The target was a YlxR domain-containing protein from unclassified Chloroflexota.

Target sequence: MKHIPQRTCIACREVKPKRQLIRVVYSSATRIAEVDRSGRKPGRGAYLCSASSCWGKRLSKNRLEHVLRGRIGNENWADIVRSGAELTANVEERSLEVGDLE

Starting nanobody, numbered sequentially along the chain: EVQLQASGGGFVQPGGSLRLSCAASGSLSSLFAVGWFRQAPGKEREFVSAINLLYDGASYYADSVKGRFTISRDNSKNTVYLQMNSLRAEDTATYYCAPAGFPFKASEVKYWGQGTQVTVSS

The predicted pose of the binder on its target:
Amino acid sequence: MKHIPQRTCIACREVKPKRQLIRVVYSSATRIAEVDRSGRKPGRGAYLCSASSCWGKRLSKNRLEHVLRGRIGNENWADIVRSGAELTANVEERSLEVGDLE
Amino acid sequence: EVQLQASGGGFVQPGGSLRLSCAASGSLSSLFAVGWFRQAPGKEREFVSAINLLYDGASYYADSVKGRFTISRDNSKNTVYLQMNSLRAEDTATYYCAPAGFPFKASEVKYWGQGTQVTVSS
Repeated sequence: MKHIPQRTCIACREVKPKRQLIRVVYSSATRIAEVDRSGRKPGRGAYLCSASSCWGKRLSKNRLEHVLRGRIGNENWADIVRSGAELTANVEERSLEVGDLE
Repeated sequence: EVQLQASGGGFVQPGGSLRLSCAASGSLSSLFAVGWFRQAPGKEREFVSAINLLYDGASYYADSVKGRFTISRDNSKNTVYLQMNSLRAEDTATYYCAPAGFPFKASEVKYWGQGTQVTVSS
């Protein structure tokens, strides 16, 4: 049987199979990060859940830069947040503990 | 924001087939996944099937429909399909398609569009 690699979501820190997460890839050559739609783009990756809660306040520019081992510009950051919001627009993770609500 | 519209429902006898369509107002490529969900009268909406629009395009099915339903997409028509074969009375429900993400729970869908009625009866 095929082994399914797992990754940690940088926002909520849950471990999930890699294909259940959205990859953001960073190119040190261009200093640009982007959502990696194929999952095969070369570069260091960060992973986030397919739910909008992990693309909102739980995600910070500093956290993303730390995981990617690189700095990104404010415009690049805004584009990434926008892409994640689009990908997850109608999905809100409901499995919450008391105190995580709103 | 991409809007999804389900269509293709109807009356069918047990053992019959129907194909549902989920047409997108914008690019399907803007979504992580599309899910099909259904709601029978007096019951909660439940997951039926989903297709991941990223990576390898994997398909997922609820156990109750596995082997009978097939989800697919046609990028040229910007549409996701649900082929329903070997239909049973318990498949009678209003079917909805919506943008989805793991673990594909109906409770995690924020907004629902119009559904399409599937009625399986003798």

All structures and binding effects were predictions drawn from modelled interfaces, not measurements.

## Variant 1: F32M/G101N

The predicted verdict on F32M/G101N was a severely impaired binder. In CDR1, Phe32 had rested against target Ile22 and Ser50, while Gly101 in CDR3 had grazed target Ser50 and Val91. The variant could not be placed reliably, leaving either substitution a possible cause.

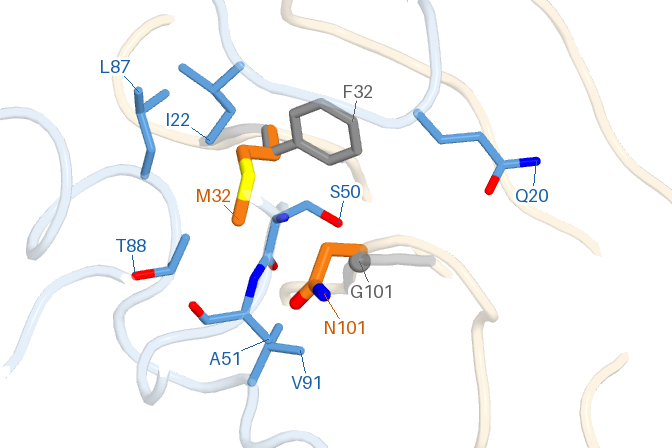
F32M/G101N overlaid on the parent pose near target Ile22, Ser50 and Val91, with old side chains gray, new ones orange and target residues blue. The close-ups each come from a single predicted structure, whose polar contacts are dashed; the discussion ignores those that don't recur across predictions.

## Variant 2: F32G/Y55F

F32G/Y55F likely made binding much looser than in the parent sequence. Tyr55 in CDR2 had hydrogen-bonded to the backbone of target Leu21 and Arg23. Phenylalanine lacks its hydroxyl, and glycine removed the ring at binder position 32. Either loss might explain why no credible complex emerged.

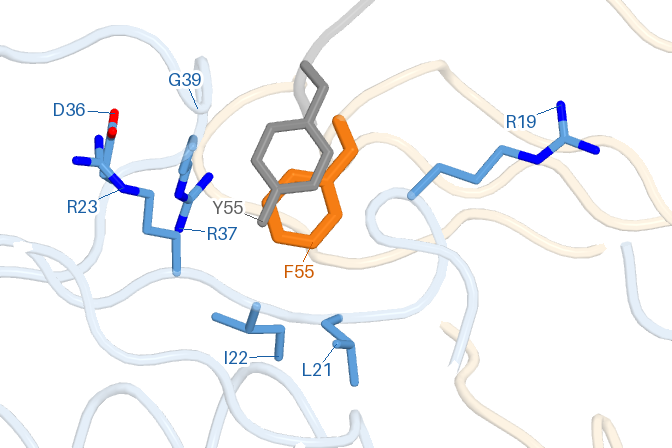
Y55F near target Leu21, Arg23 and Arg37.

## Variant 3: N52Y/V109T

In the N52Y/V109T variant, the predicted association was far weaker than in the parent sequence. Both positions stayed peripheral, 52 near target Arg19 and 109 near target Asn90. Binder Pro99 gained a backbone hydrogen bond to Asn90, but Ser30 and Phe32 lost theirs to target Leu87, suggesting an indirect effect.

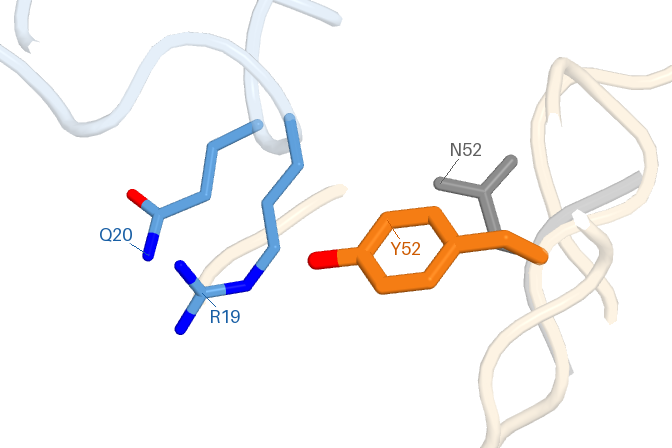
N52Y beside target Arg19 and Gln20.

## Variant 4: L54V/S107L

L54V/S107L was modelled as a badly impaired binder, with no dependable pose. Leu54 in CDR2 had leaned on target Arg37, and Ser107 in CDR3 had only skimmed target Arg94. The shorter valine may have reached Arg37 poorly, though its effect was not isolated.

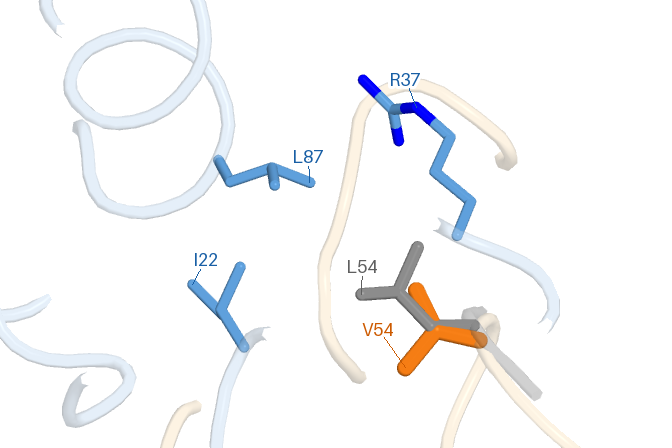
L54V among target Ile22, Arg37 and Leu87.

## Variant 5: D56F/G101L

D56F/G101L likely loosened binding greatly relative to the parent sequence, and its pose was unresolved. Phenylalanine removed a binder negative charge near target Arg19, while leucine may have crowded target Ser50 and Val91.

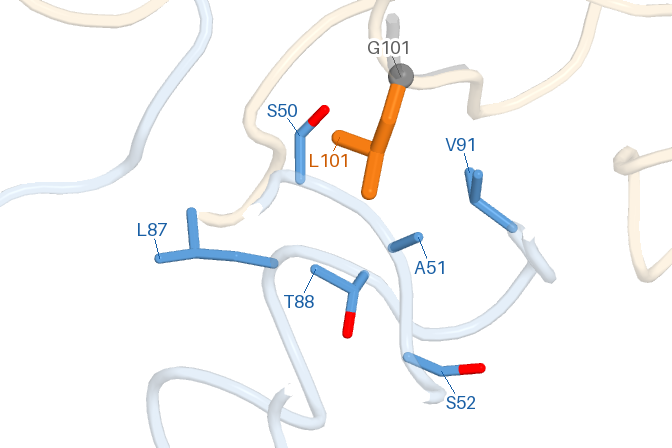
G101L superposed on the parent pose near target Ser50 and Val91.

## Variant 6: Y55D/A100S

With Y55D/A100S, the computed interaction was weaker than in the parent sequence. Binder Tyr55 had lain along target Arg37, Ser38 and Gly39 and hydrogen-bonded to Leu21, Arg23 and Arg37. Asp55 kept only glancing contacts, so its charge apparently could not replace the ring and hydroxyl. Binder Ser100, like the alanine before it, hardly met target Val91.

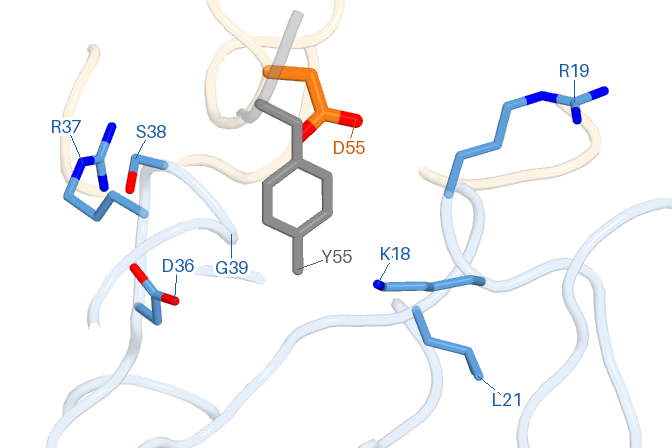
Y55D near target Arg19, Arg37 and Ser38.

## Variant 7: F32W/P99E

The prediction for F32W/P99E was a greatly impaired binder. Tryptophan enlarged the ring facing target Ile22 and Ser50, and glutamate replaced the rigid CDR3 proline against target Asn90. Without a trustworthy pose, the contacts offered no explanation.

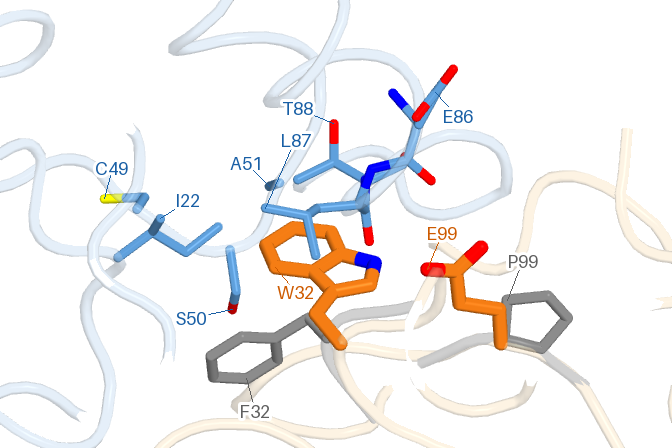
F32W/P99E overlaid on the parent pose near target Ile22, Ser50 and Glu86.

## Variant 8: N52D/L54I

N52D/L54I likely left the binder much looser than the parent sequence, with no settled placement. Aspartate added charge near target Arg19, and isoleucine changed the branching against target Arg37. Both CDR2 substitutions were conservative, which hinted at a sensitive loop.

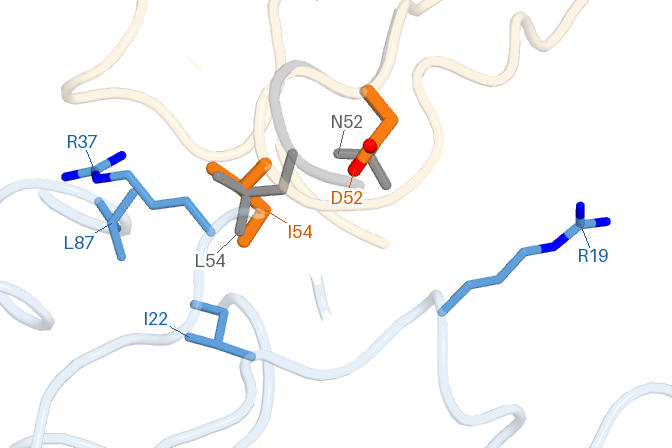
N52D/L54I superposed on the parent pose near target Arg19 and Arg37.

## Variant 9: F32V/G101V

For F32V/G101V, predicted binding was far weaker than in the parent sequence. Binder Val32 touched target Leu87 but lost the backbone bond to it, along with packing on Ile22 and Ser50. Binder Val101 pressed on target Ser50 and Val91. Despite gains at binder Leu31 and Asn52, Tyr55 lost its bond to target Arg23 and its packing on Arg37, suggesting a shifted fit.

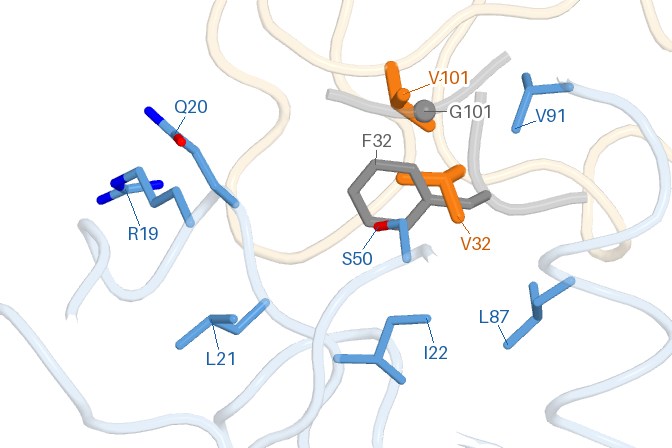
F32V/G101V near target Ile22, Ser50, Leu87 and Val91.

## Variant 10: S29E/P99I

S29E/P99I was predicted to be an impaired binder. Glu29 in CDR1 kept the backbone bond to target Arg37 without forming a salt bridge, and Ile99 still met target Asn90. The cost may have lain elsewhere: CDR1 lost both bonds to target Leu87, and binder Tyr55 traded target Arg23 for Lys18.

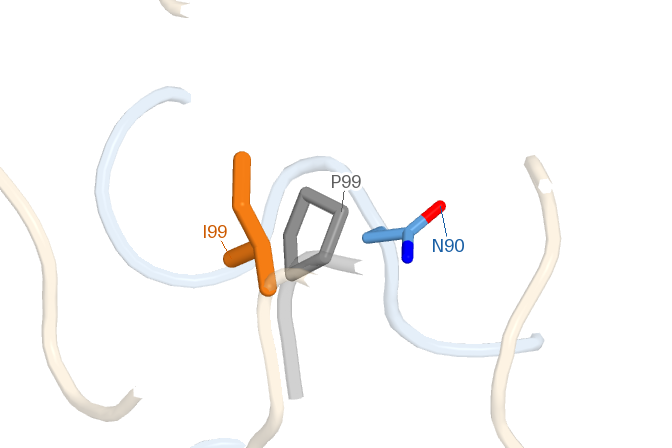
P99I beside target Asn90.

## Variant 11: G101A/E108S

G101A/E108S likely made binding looser than in the parent sequence. In CDR3, Ser108 retained the backbone bond to target Glu92 but lost glutamate's packing on Glu92 and Glu93. Binder Ala101 added contact with target Ser50 and Val91, evidently without enough benefit to compensate.

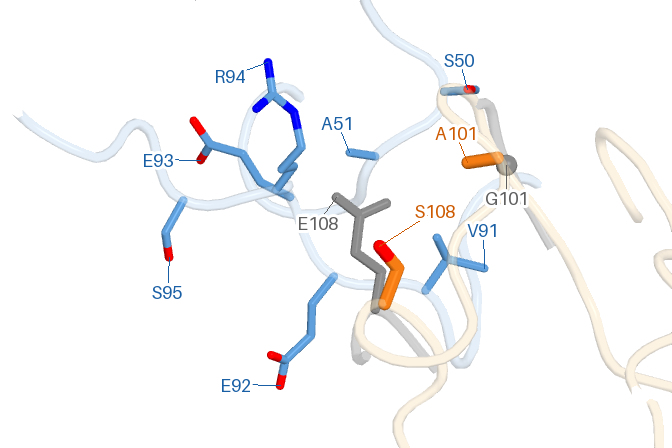
G101A/E108S near target Ser50, Val91, Glu92 and Glu93.

## Variant 12: S29D/K110M

In the S29D/K110M variant, the modelled association was stronger than in the parent sequence. Binder Asp29 kept the backbone bond to target Arg37 and placed a complementary charge nearby. Met110 in CDR3 gave up lysine's bond to target Ser52, but kept its packing and added a backbone bond to Asn90. Binder Phe32 and Leu54 gained hydrophobic contact with target Leu87 and Ile22, respectively. The pair was carried forward as the new parent sequence.

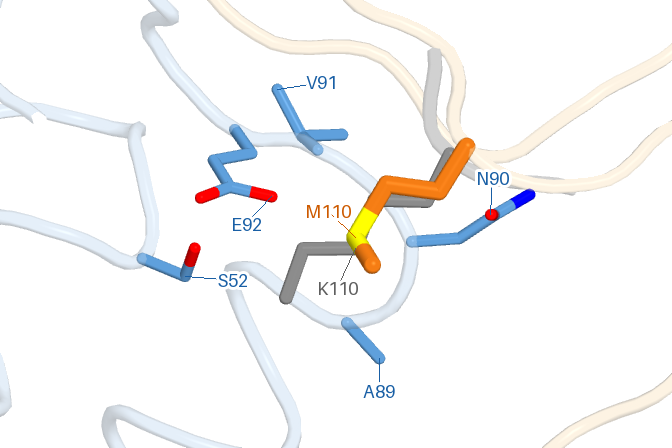
K110M near target Ser52, Asn90 and Glu92.

## Variant 13: L54R/Y111F

The computed verdict on L54R/Y111F was a severely impaired binder with no reliable pose. Binder Leu54 had sat among target Ile22, Arg37 and Leu87, where arginine would probably meet both nonpolar surface and like charge. Tyr111 in CDR3 had bonded to target Asn90 through its backbone, which phenylalanine could in principle preserve.

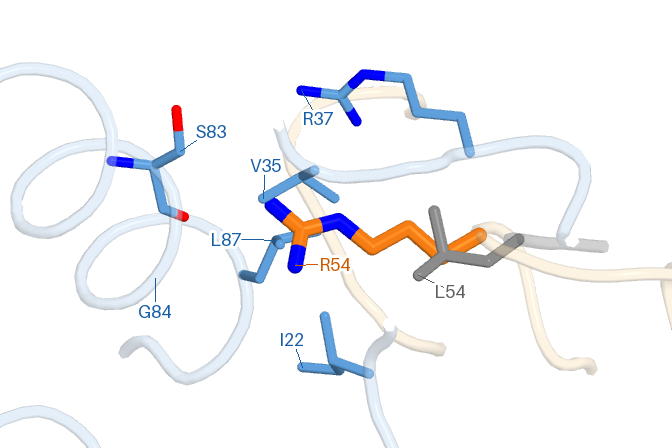
L54R overlaid on the parent pose near target Ile22, Arg37 and Leu87.

## Variant 14: N52R/D56Q

N52R/D56Q likely made the binder far looser than the parent sequence, and no convincing complex formed. Neutral glutamine could not keep the salt bridge that binder Asp56 by then made with target Arg40. Arginine at binder position 52 may also have repelled target Arg19.

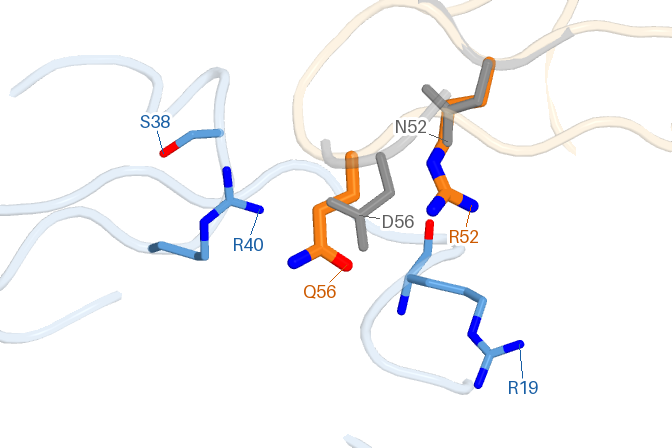
N52R/D56Q superposed on the parent pose near target Arg19 and Arg40.

## Variant 15: F32V/P99R

With F32V/P99R, predicted binding was about as strong as in the parent sequence, which was retained. Binder Val32 still reached target Ile22, Ser50 and Leu87, though without the backbone bond to Leu87. Binder Arg99 added hydrogen bonds to target Glu86 and Asn90, while Tyr55 lost its bond to target Arg23. Gains and losses seemed to cancel.

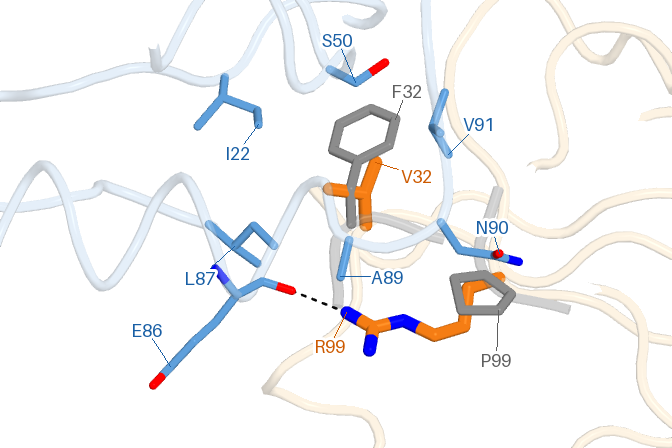
F32V/P99R near target Ile22, Glu86, Leu87 and Asn90.

## Variant 16: L54F/V109I

L54F/V109I was modelled as an improved binder and became the parent sequence. Binder Phe54 exchanged target Ile22 for Val35 and kept Arg37 and Leu87, a setting that plausibly suited a flat, nonpolar ring. Ile109 in CDR3 remained marginal. Binder Asp29 formed a salt bridge with target Arg37, and Leu53 gained a backbone bond to it. These gains apparently outweighed the loss of CDR1's bonds and Phe32's packing at target Leu87.

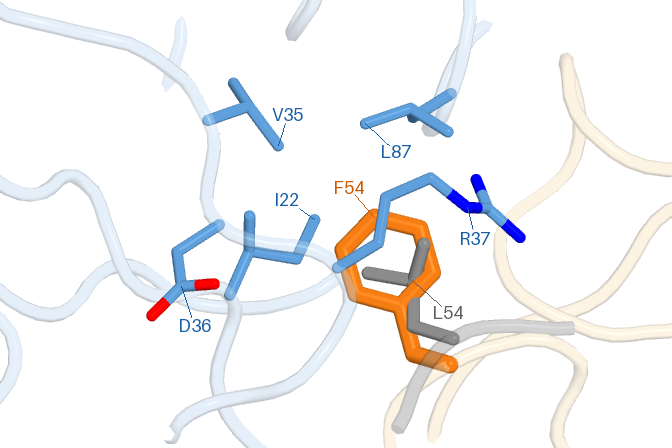
L54F among target Val35, Arg37 and Leu87.

## Variant 17: L31P/F54Q

L31P/F54Q likely loosened binding sharply relative to the parent sequence, leaving the pose uncertain. Glutamine put a polar group where the binder's ring had covered target Val35, Arg37 and Leu87. Binder Leu31 had made little contact, but proline could have distorted CDR1.

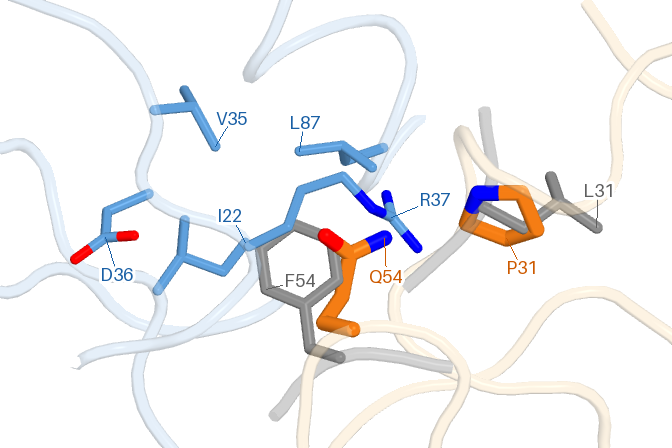
L31P/F54Q overlaid on the parent pose near target Val35, Arg37 and Leu87.

## Variant 18: F32W/M110K

In the F32W/M110K variant, the predicted interaction was stronger than in the parent sequence, and both substitutions were kept. Binder Trp32 extended the packing on target Ile22 and Ser50 to Leu21 and Leu87. The restored binder Lys110 lost methionine's contact with target Val91, but bonded to the Ala89 backbone and still met Asn90 and Glu92. Tryptophan had fared badly alongside P99E, so its value may have depended on keeping Pro99 or on the intervening substitutions.

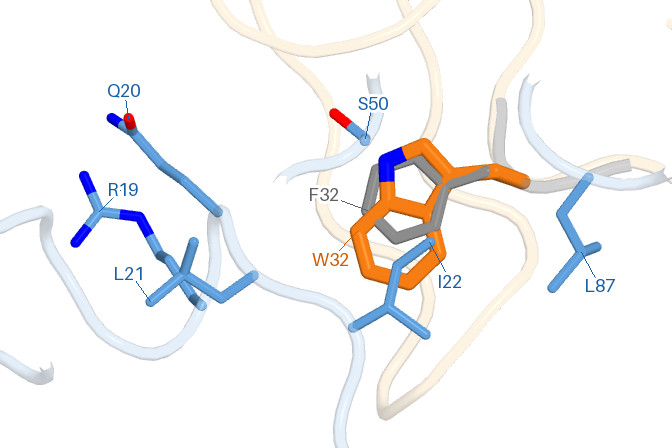
F32W among target Leu21, Ile22, Ser50 and Leu87.

## What the predictions favored

The best design carried S29D/F32W/L54F/V109I. It had a confidently modelled interface and was predicted to bind far better than the starting nanobody.

Final sequence: EVQLQASGGGFVQPGGSLRLSCAASGSLDSLWAVGWFRQAPGKEREFVSAINLFYDGASYYADSVKGRFTISRDNSKNTVYLQMNSLRAEDTATYYCAPAGFPFKASEIKYWGQGTQVTVSS

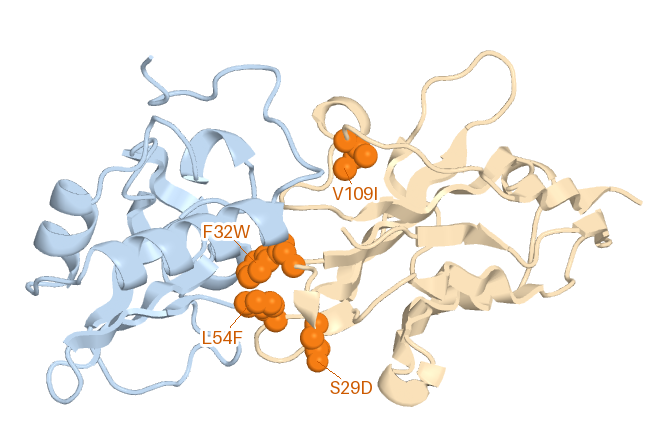
The final complex, with the target pale blue, the binder pale orange and side chains that differ from the start as orange spheres.

Substitutions always came in pairs, so individual preferences remained inferences. The predictions favored surrounding target Arg37 with an aspartate at binder position 29, a phenylalanine at 54 and the original Tyr55. At binder position 32, facing target Leu21, Ile22, Ser50 and Leu87, they favored a hydrophobic side chain: tryptophan reached all four, although valine was tolerated in one pairing.

In CDR3, Phe102 met target Gln20 and Ser50, while Pro99, Glu108, Lys110 and Tyr111 held target Asn90 and Glu92, largely through backbone bonds. Position 110 accepted either long side chain, lysine or methionine.

The predictions argued for caution in replacing binder Asn52, Tyr55, Asp56 or Glu108, enlarging Gly101, or putting branched or polar residues in place of the ring at 54. Every variant with such a change was predicted to bind worse, even where the original residue hardly touched the target.